The target is a predicted thioesterase from Pseudonocardiaceae.

Target sequence: MTVVETIEGSGSKLVEDDDCATRWGNEGLHVLSTPSILGSMEKVCVDLMAPKLEPGEMTVGVDVQLAHLAPTPKGDTVTFEVVMRRDGRTIDVEFVATDSRGTVVSKGTHKRAIINKDRFLAKLAAMA

Starting minibinder sequence: NSSDEDGMDAAELNLMIMIAVQKENEPLAKRVLKLMKEKGYPISSYAAQFLEDAEKNLGWKLDF

Computed backbone of the complex, before any changes:
């Protein structure tokens, strides 16, 4: 049986123009885009993991399963709650995003991996 | 503590693919894809998106 560390936290995002579906060419559709949900959720994970990492370590996204369940208009705030379970270099994430009224906007799962930055860069240089 | 047994894992290779696309380095991307195929490592959803964008926007012809 491996030791699993659980890290929980949250972060909020005000929906702004750059977060909206209009970036996909959907003119006039000022609602939070699916890609922006993913990016905001990942930022919460990165920020929560940063103090738990050894010097020279970082996390990278590996996989995601995301359901986009409700539209969120520009000007509303979405709160991302994550539960991360670290098992060695693997981090399994569950997330829920809710708007200011408590509506579930999105939920899903995500996987991240811990890598050593300098070691990775050395290997990249050797292959380039 | 052999460095040969600490070779690059699936997460590192998928990150290297994304960097290769970002730097428009097609030879590196192809070399990493070949290595991943030899090791049996799956391409992550993130790296797959970068490769699809490279085929669409940079005209790369990839076999993955």
């Amino acid at each position: 049986m491996t030791v699993v560390e659980t890290i929980e936290g949250s972060g909020s995002k005000l929906v702004e123009d750059d977060d909206c579906a209009t970036r996909w060419g959907n003119e006039g559709l000022h609602v939070l885009s699916t890609p922006s949900i993913l990016g905001s959720m990942e930022k919460v994970c990165v920020d929560l993991m940063a103090p738990k990492l050894e010097p020279g370590e970082m996390t990278v996204g590996v996989d995601v399963q995301l359901a986009h369940l409700a539209p969120t208009p520009k000007g509303d705030t979405v709160t991302f709650e994550v539960v991360m379970r670290r098992d060695g270099r693997t981090i399994d994430v569950e997330f829920v995003a809710t708007d200011s009224r408590g509506t579930v906007v999105s939920k899903g799962t995500h996987k991240r991996a811990i890598i050593n930055k300098d070691r990775f860069l050395a290997k990249l240089a050797a292959m380039a | 503590n052999s460095s040969d047994e600490d070779g690059m894992d699936a997460a590192e290779l998928n990150l290297m693919i994304m960097i290769a696309v970002q730097k428009e380095n097609e030879p590196l991307a192809k070399r990493v894809l070949k290595l991943m195929k030899e090791k049996g490592y799956p391409i992550s959803s993130y790296a797959a998106q970068f490769l699809e964008d490279a085929e669409k926007n940079l005209g790369w012809k990839l076999d993955f």

All structures and binding outcomes described here were computed rather than measured.

## Step 1: Positions 8, 15, 28 and 46

Together, Met8 to Asp, Leu15 to Trp, Leu28 to Phe and Tyr46 to Leu seemed to diminish predicted affinity greatly. The original residues had met the target's Lys123, Val60 and Phe120, Met127 and Ala128, and Gly61–Val64 strand, respectively, with Tyr46 also hydrogen-bonding to its Glu42. The variant had no reliable pose, and no single mutation could be blamed.

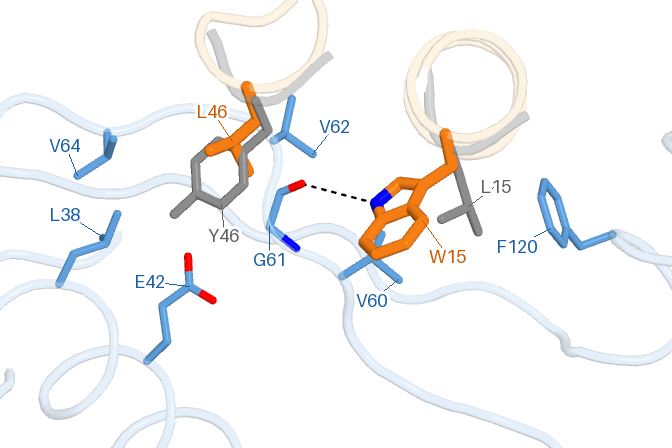
Tyr46 to Leu and Leu15 to Trp near target Glu42, Val62 and Phe120, with old side chains gray, new ones orange and target residues blue. Each close-up shows one of several predicted models, with close polar atoms joined by dashes; the text counts only contacts that most of the models share.

## Step 2: Position 35

The Leu35 to Lys mutation compromised predicted affinity. Leu35, in the binder's third helix, had only grazed the target's Met127, and the variant could not be placed confidently. A charge may have suited this greasy neighborhood poorly.

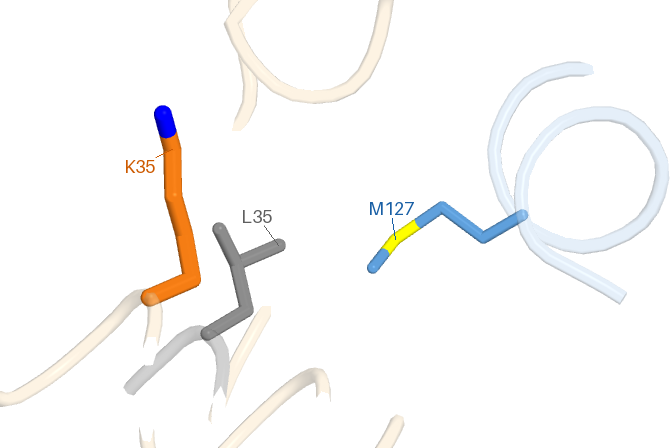
Leu35 to Lys beside target Met127.

## Step 3: Position 10

The complex with the Ala10 to Leu variant was predicted to be tighter than the starting one, and the mutation was kept. Neither residue, in the second helix, touched the target steadily, suggesting an indirect effect. The binder's Glu5 gained a salt bridge to target Arg119, and its Met8 moved from target Lys123 to Arg89 and Ile115. Contacts of binder Asp9 with target Arg89 and binder Ile19 with target Leu124 lapsed.

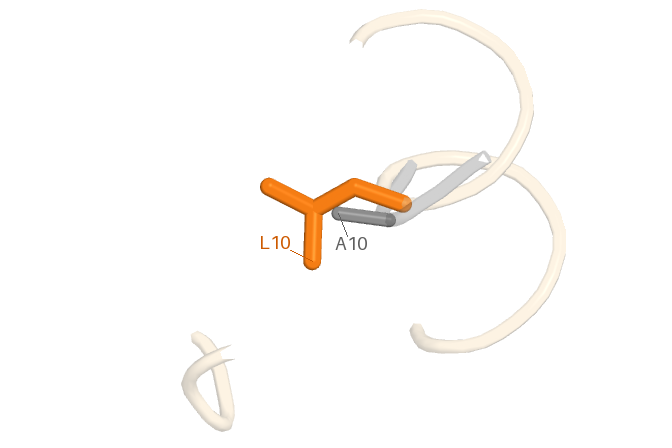
Ala10 to Leu, with no target residue close enough to draw.

## Step 4: Position 44

For the binder carrying Ser44 to Trp, predicted association was strongly disfavored relative to the best design so far. The small loop serine had rested against the target's Val62. With tryptophan no dependable pose emerged, perhaps for lack of room beside the strand.

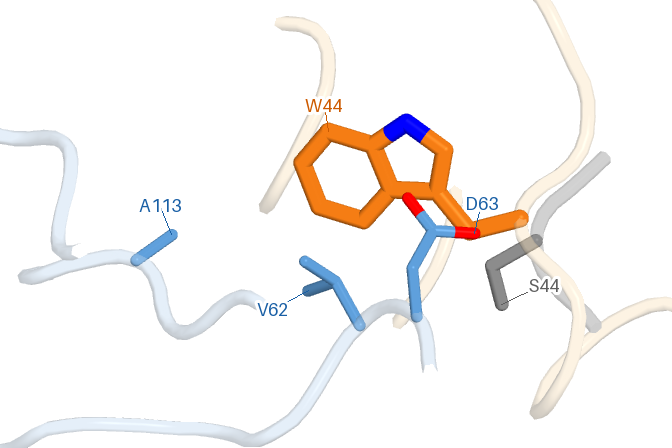
Ser44 to Trp near target Val62, Asp63 and Ala113.

## Step 5: Positions 5, 12, 16 and 28

Glu5 to Leu, Glu12 to Lys, Met16 to Gln and Leu28 to Arg seemed to diminish modelled affinity sharply, leaving the pose uncertain. Both glutamates had paired with the target's Arg119, and Glu12 also with its Lys123, while Met16 and Leu28 had covered its Met127. Charge reversal and lost hydrophobic packing could both have contributed.

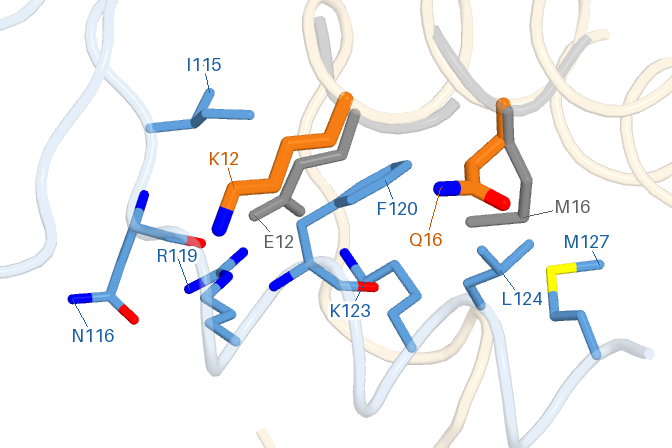
Glu12 to Lys and Met16 to Gln, overlaid on the earlier pose near target Arg119, Lys123 and Met127.

## Step 6: Position 12

The Glu12 to Asp mutation severely compromised predicted affinity. From the second helix, Glu12 had lain against the target's Ile115 and Phe120 and formed salt bridges with its Arg119 and Lys123. Aspartate preserved the charge but gave no convincing pose, suggesting that glutamate's extra methylene was needed for reach and packing.

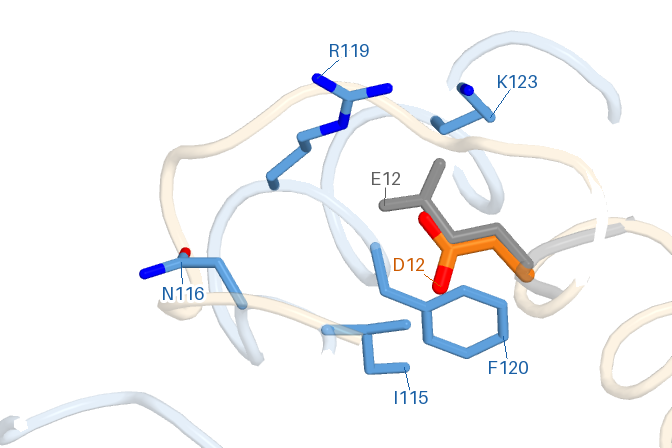
Glu12 to Asp, overlaid on the earlier pose near target Arg119, Phe120 and Lys123.

## Step 7: Positions 9, 15, 28 and 35

The variant combining Asp9 to Glu, Leu15 to Tyr, Leu28 to Gln and Leu35 to Met was predicted to bind far less tightly than the best design so far. Glu9 retained a salt bridge to target Lys123, Tyr15 added target Val60 to its Phe120 contact, and Met35 stayed on target Met127. Gln28 only brushed Met127, where leucine had packed. That was one possible cost, but with other contacts gained, the large drop remained unexplained.

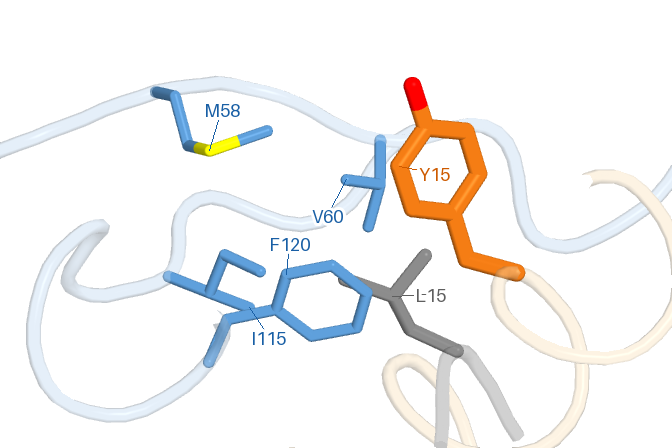
Leu15 to Tyr near target Val60 and Phe120.

## Step 8: Position 14

For the binder carrying Asn14 to Ser, computed association was favored, making it the best design so far. Neither second-helix residue held a steady target contact. Elsewhere, the binder's Leu15 reached target Val60, its Ser44 hydrogen-bonded to the target's Val62 backbone, and its Met8 left target Ile115. The binder may have settled differently against the strand.

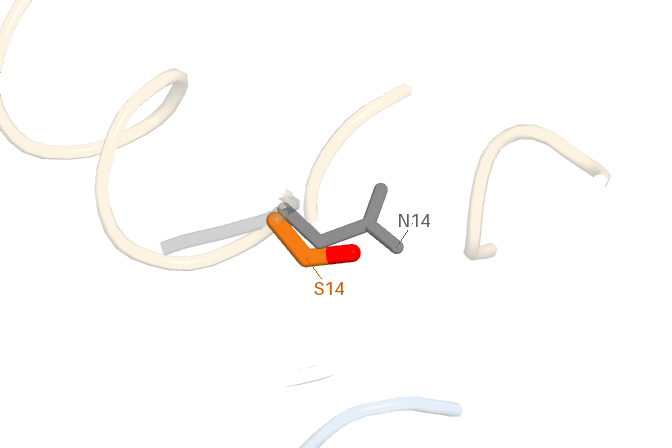
Asn14 to Ser, with no target residue near enough to show.

## Step 9: Position 4

Asp4 to Val seemed to diminish predicted affinity. In the first helix, Asp4 had skimmed the target's Asp87, Gly88 and Arg89, whereas valine found no lasting partner. Such faint contacts offered little explanation.

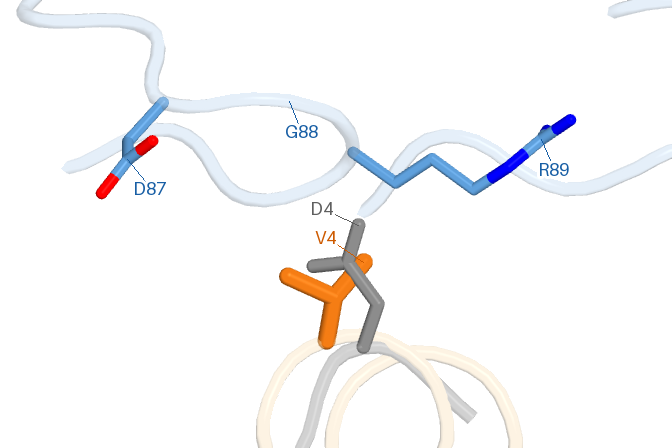
Asp4 to Val near target Asp87, Gly88 and Arg89.

## Step 10: Position 19

The Ile19 to Tyr mutation roughly spared predicted affinity and was not kept. This second-helix position traded packing on the target's Phe120 for packing on its Leu124, apparently an even exchange of hydrophobic partners.

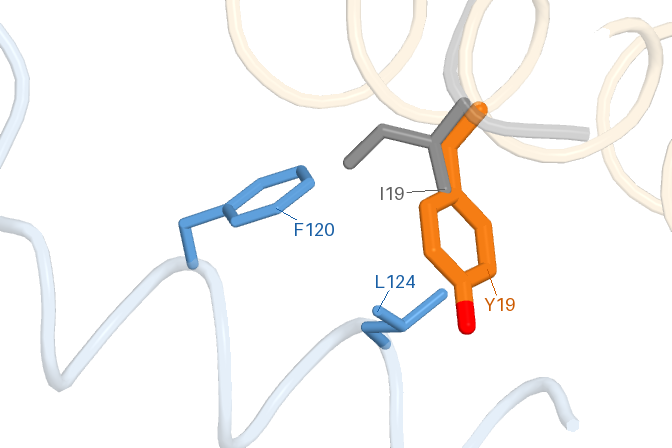
Ile19 to Tyr beside target Phe120 and Leu124.

## Step 11: Position 44

The complex with the Ser44 to Ile variant was predicted to be much weaker than that of the best design so far, and its pose was unresolved. Serine had both touched the target's Val62 and hydrogen-bonded to its backbone. Like tryptophan, isoleucine added bulk and removed the hydroxyl, so this site probably needed a small, polar residue.

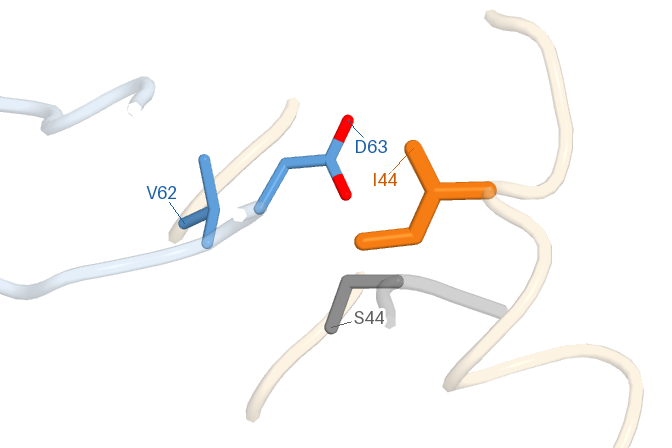
Ser44 to Ile beside target Val62 and Asp63.

## Step 12: Positions 4, 7, 9 and 23

For the binder carrying Asp4 to Val, Gly7 to Ser, Asp9 to Thr and Lys23 to Arg, predicted association was favored, and all four mutations were carried forward. Val4 now packed against the target's Lys123 and Ala126, Ser7 gained a backbone hydrogen bond to Lys123, and Arg23 grazed target Leu124. Thr9 gave up aspartate's salt bridge to Lys123.

The binder's Met8 left target Arg89 for Lys123 and Met127, its Ile19 regained target Leu124, and its Glu5 and Glu12 released target Arg119 and Ile115, respectively. The binder's N-terminal end had apparently shifted along the target helix. Val4 alone had been unfavorable, so its effect probably depended on context, and no mutation could be credited individually.

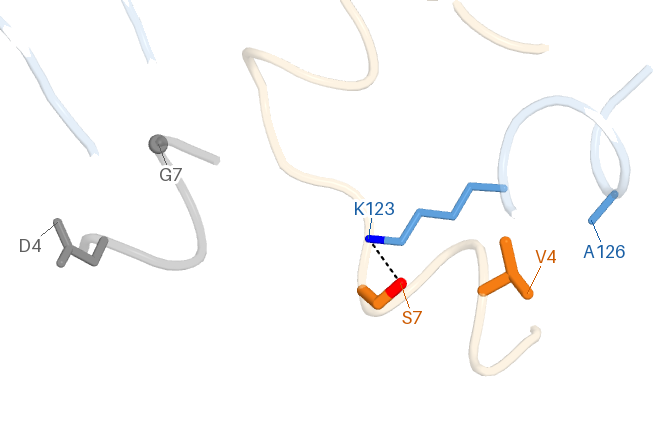
Asp4 to Val and Gly7 to Ser near target Lys123 and Ala126, with the old binder overlaid on the new pose.

## Step 13: Positions 4, 7, 12 and 31

Val4 to Ile, Ser7 to Tyr, Glu12 to Gly and Arg31 to Gln together seemed to diminish computed affinity steeply, with no trustworthy pose. The first three positions had all engaged the target's Lys123, and Arg31 had hydrogen-bonded to its Met127 backbone. Losing Glu12 was a plausible cause, though not isolated here.

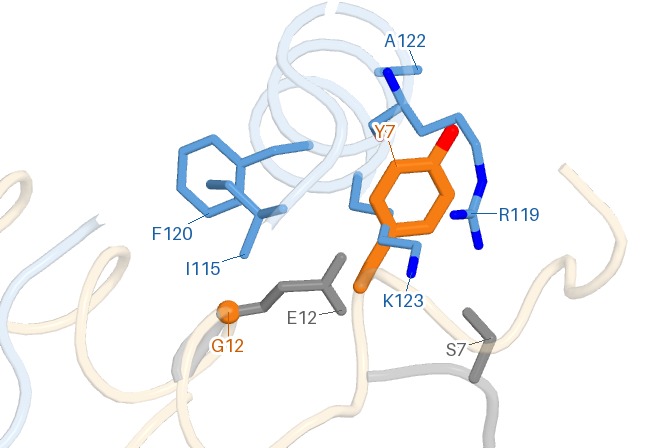
Glu12 to Gly and Ser7 to Tyr, overlaid on the earlier pose near target Phe120 and Lys123.

## Step 14: Position 23

The Arg23 to Pro mutation badly compromised predicted affinity, and the binder could not be placed reliably. Arg23 had made only glancing contact with the target's Leu124, so proline, lacking a backbone amide hydrogen, more likely disturbed the binder's second helix.

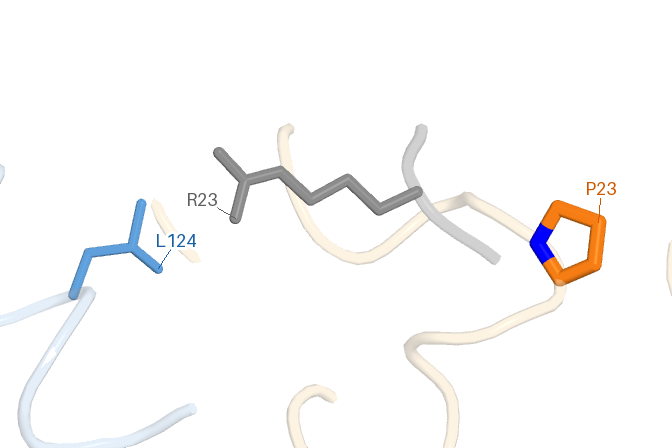
Arg23 to Pro, overlaid on the earlier pose beside target Leu124.

## Step 15: Position 46

The Tyr46 to Phe variant was predicted to bind much less tightly than the best design so far. From the fourth helix, tyrosine had hydrogen-bonded to the target's Glu42, His110 and Val62 backbone. Phenylalanine still packed against target Leu38, Glu42, Gly61, Val64 and His110 but lost those bonds, and the binder's Ser45 lost its backbone bond to target Asp63. The hydroxyl probably held both ring and neighboring backbone in place.

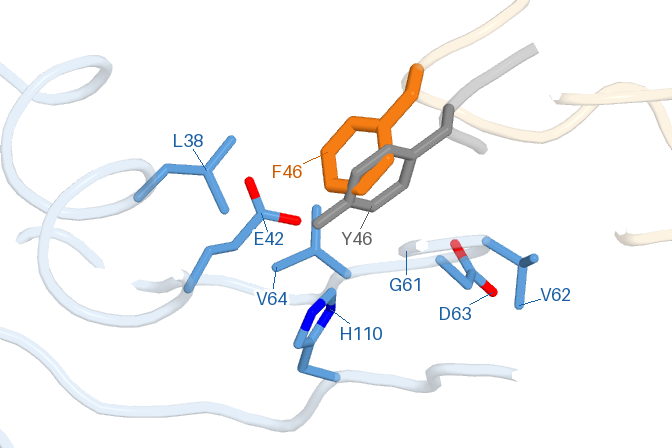
Tyr46 to Phe among target Leu38, Glu42, Val64 and His110.

## Step 16: Position 46

For the binder carrying Tyr46 to Asn, modelled association was heavily disfavored. Asparagine kept a hydrogen bond to the target's Glu42 and touched its Gly61 and Val62, but no longer reached its Leu38, Val64 or His110. Taken with phenylalanine, this suggested that the site needed ring and hydroxyl together.

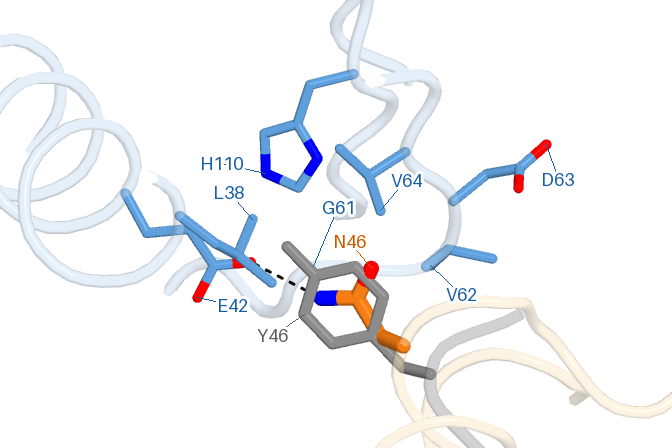
Tyr46 to Asn among target Glu42, Gly61, Val62 and His110.

## Step 17: Positions 10, 12, 16 and 23

Leu10 to Phe, Glu12 to Leu, Met16 to Thr and Arg23 to Tyr seemed to diminish predicted affinity drastically, leaving no credible pose. Leu10 and Arg23 had been peripheral, but Glu12 had paired with the target's Lys123, and Met16 had spanned its Phe120, Lys123, Leu124 and Met127. Losing that charge and reach could have been responsible, though the effects were inseparable.

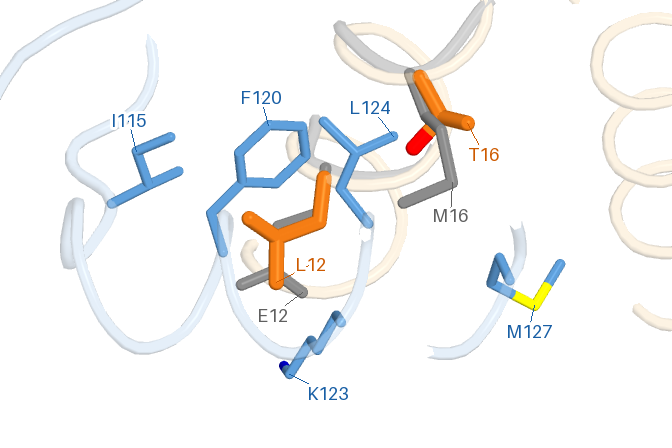
Met16 to Thr and Glu12 to Leu, overlaid on the earlier pose near target Phe120, Lys123 and Met127.

## What the predictions favored

The best design came from step 12 and carried Asp4 to Val, Gly7 to Ser, Asp9 to Thr, Ala10 to Leu, Asn14 to Ser and Lys23 to Arg. It was predicted to bind far better than the start, with a confidently modelled interface.

Final sequence: NSSVEDSMTLAELSLMIMIAVQRENEPLAKRVLKLMKEKGYPISSYAAQFLEDAEKNLGWKLDF

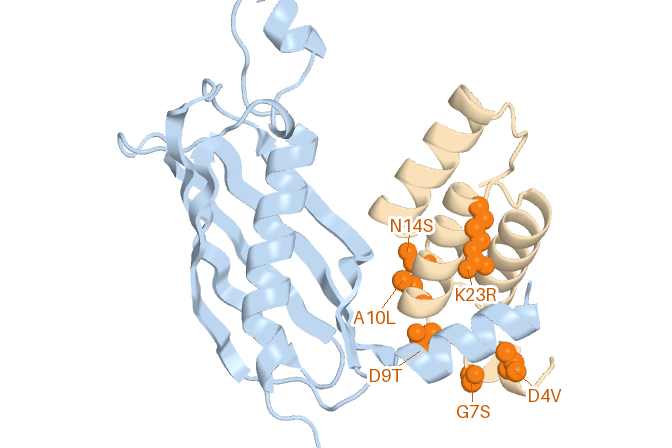
The final complex, with the target pale blue, the binder pale orange and side chains differing from the start as orange spheres.

At the target's Gly61–Val64 strand, the predictions favored a small serine at binder position 44 and tyrosine at 46, whose ring packed while its hydroxyl reached target Glu42 and His110. The binder's Ser45 added hydrogen bonds to the strand.

Along the target helix bearing Phe120, Lys123, Leu124 and Met127, they favored glutamate at binder position 12, long enough to pack and pair with Lys123. Hydrophobic residues at binder positions 4, 8, 15, 16, 19 and 28 covered this helix and its end, and binder Arg31 bonded to the Met127 backbone, though most of these were never varied alone. Position 19 also tolerated tyrosine.

The predictions argued against shortening binder Glu12, adding bulk at 44, removing the ring or hydroxyl at 46, and placing lysine at 35 or proline at 23.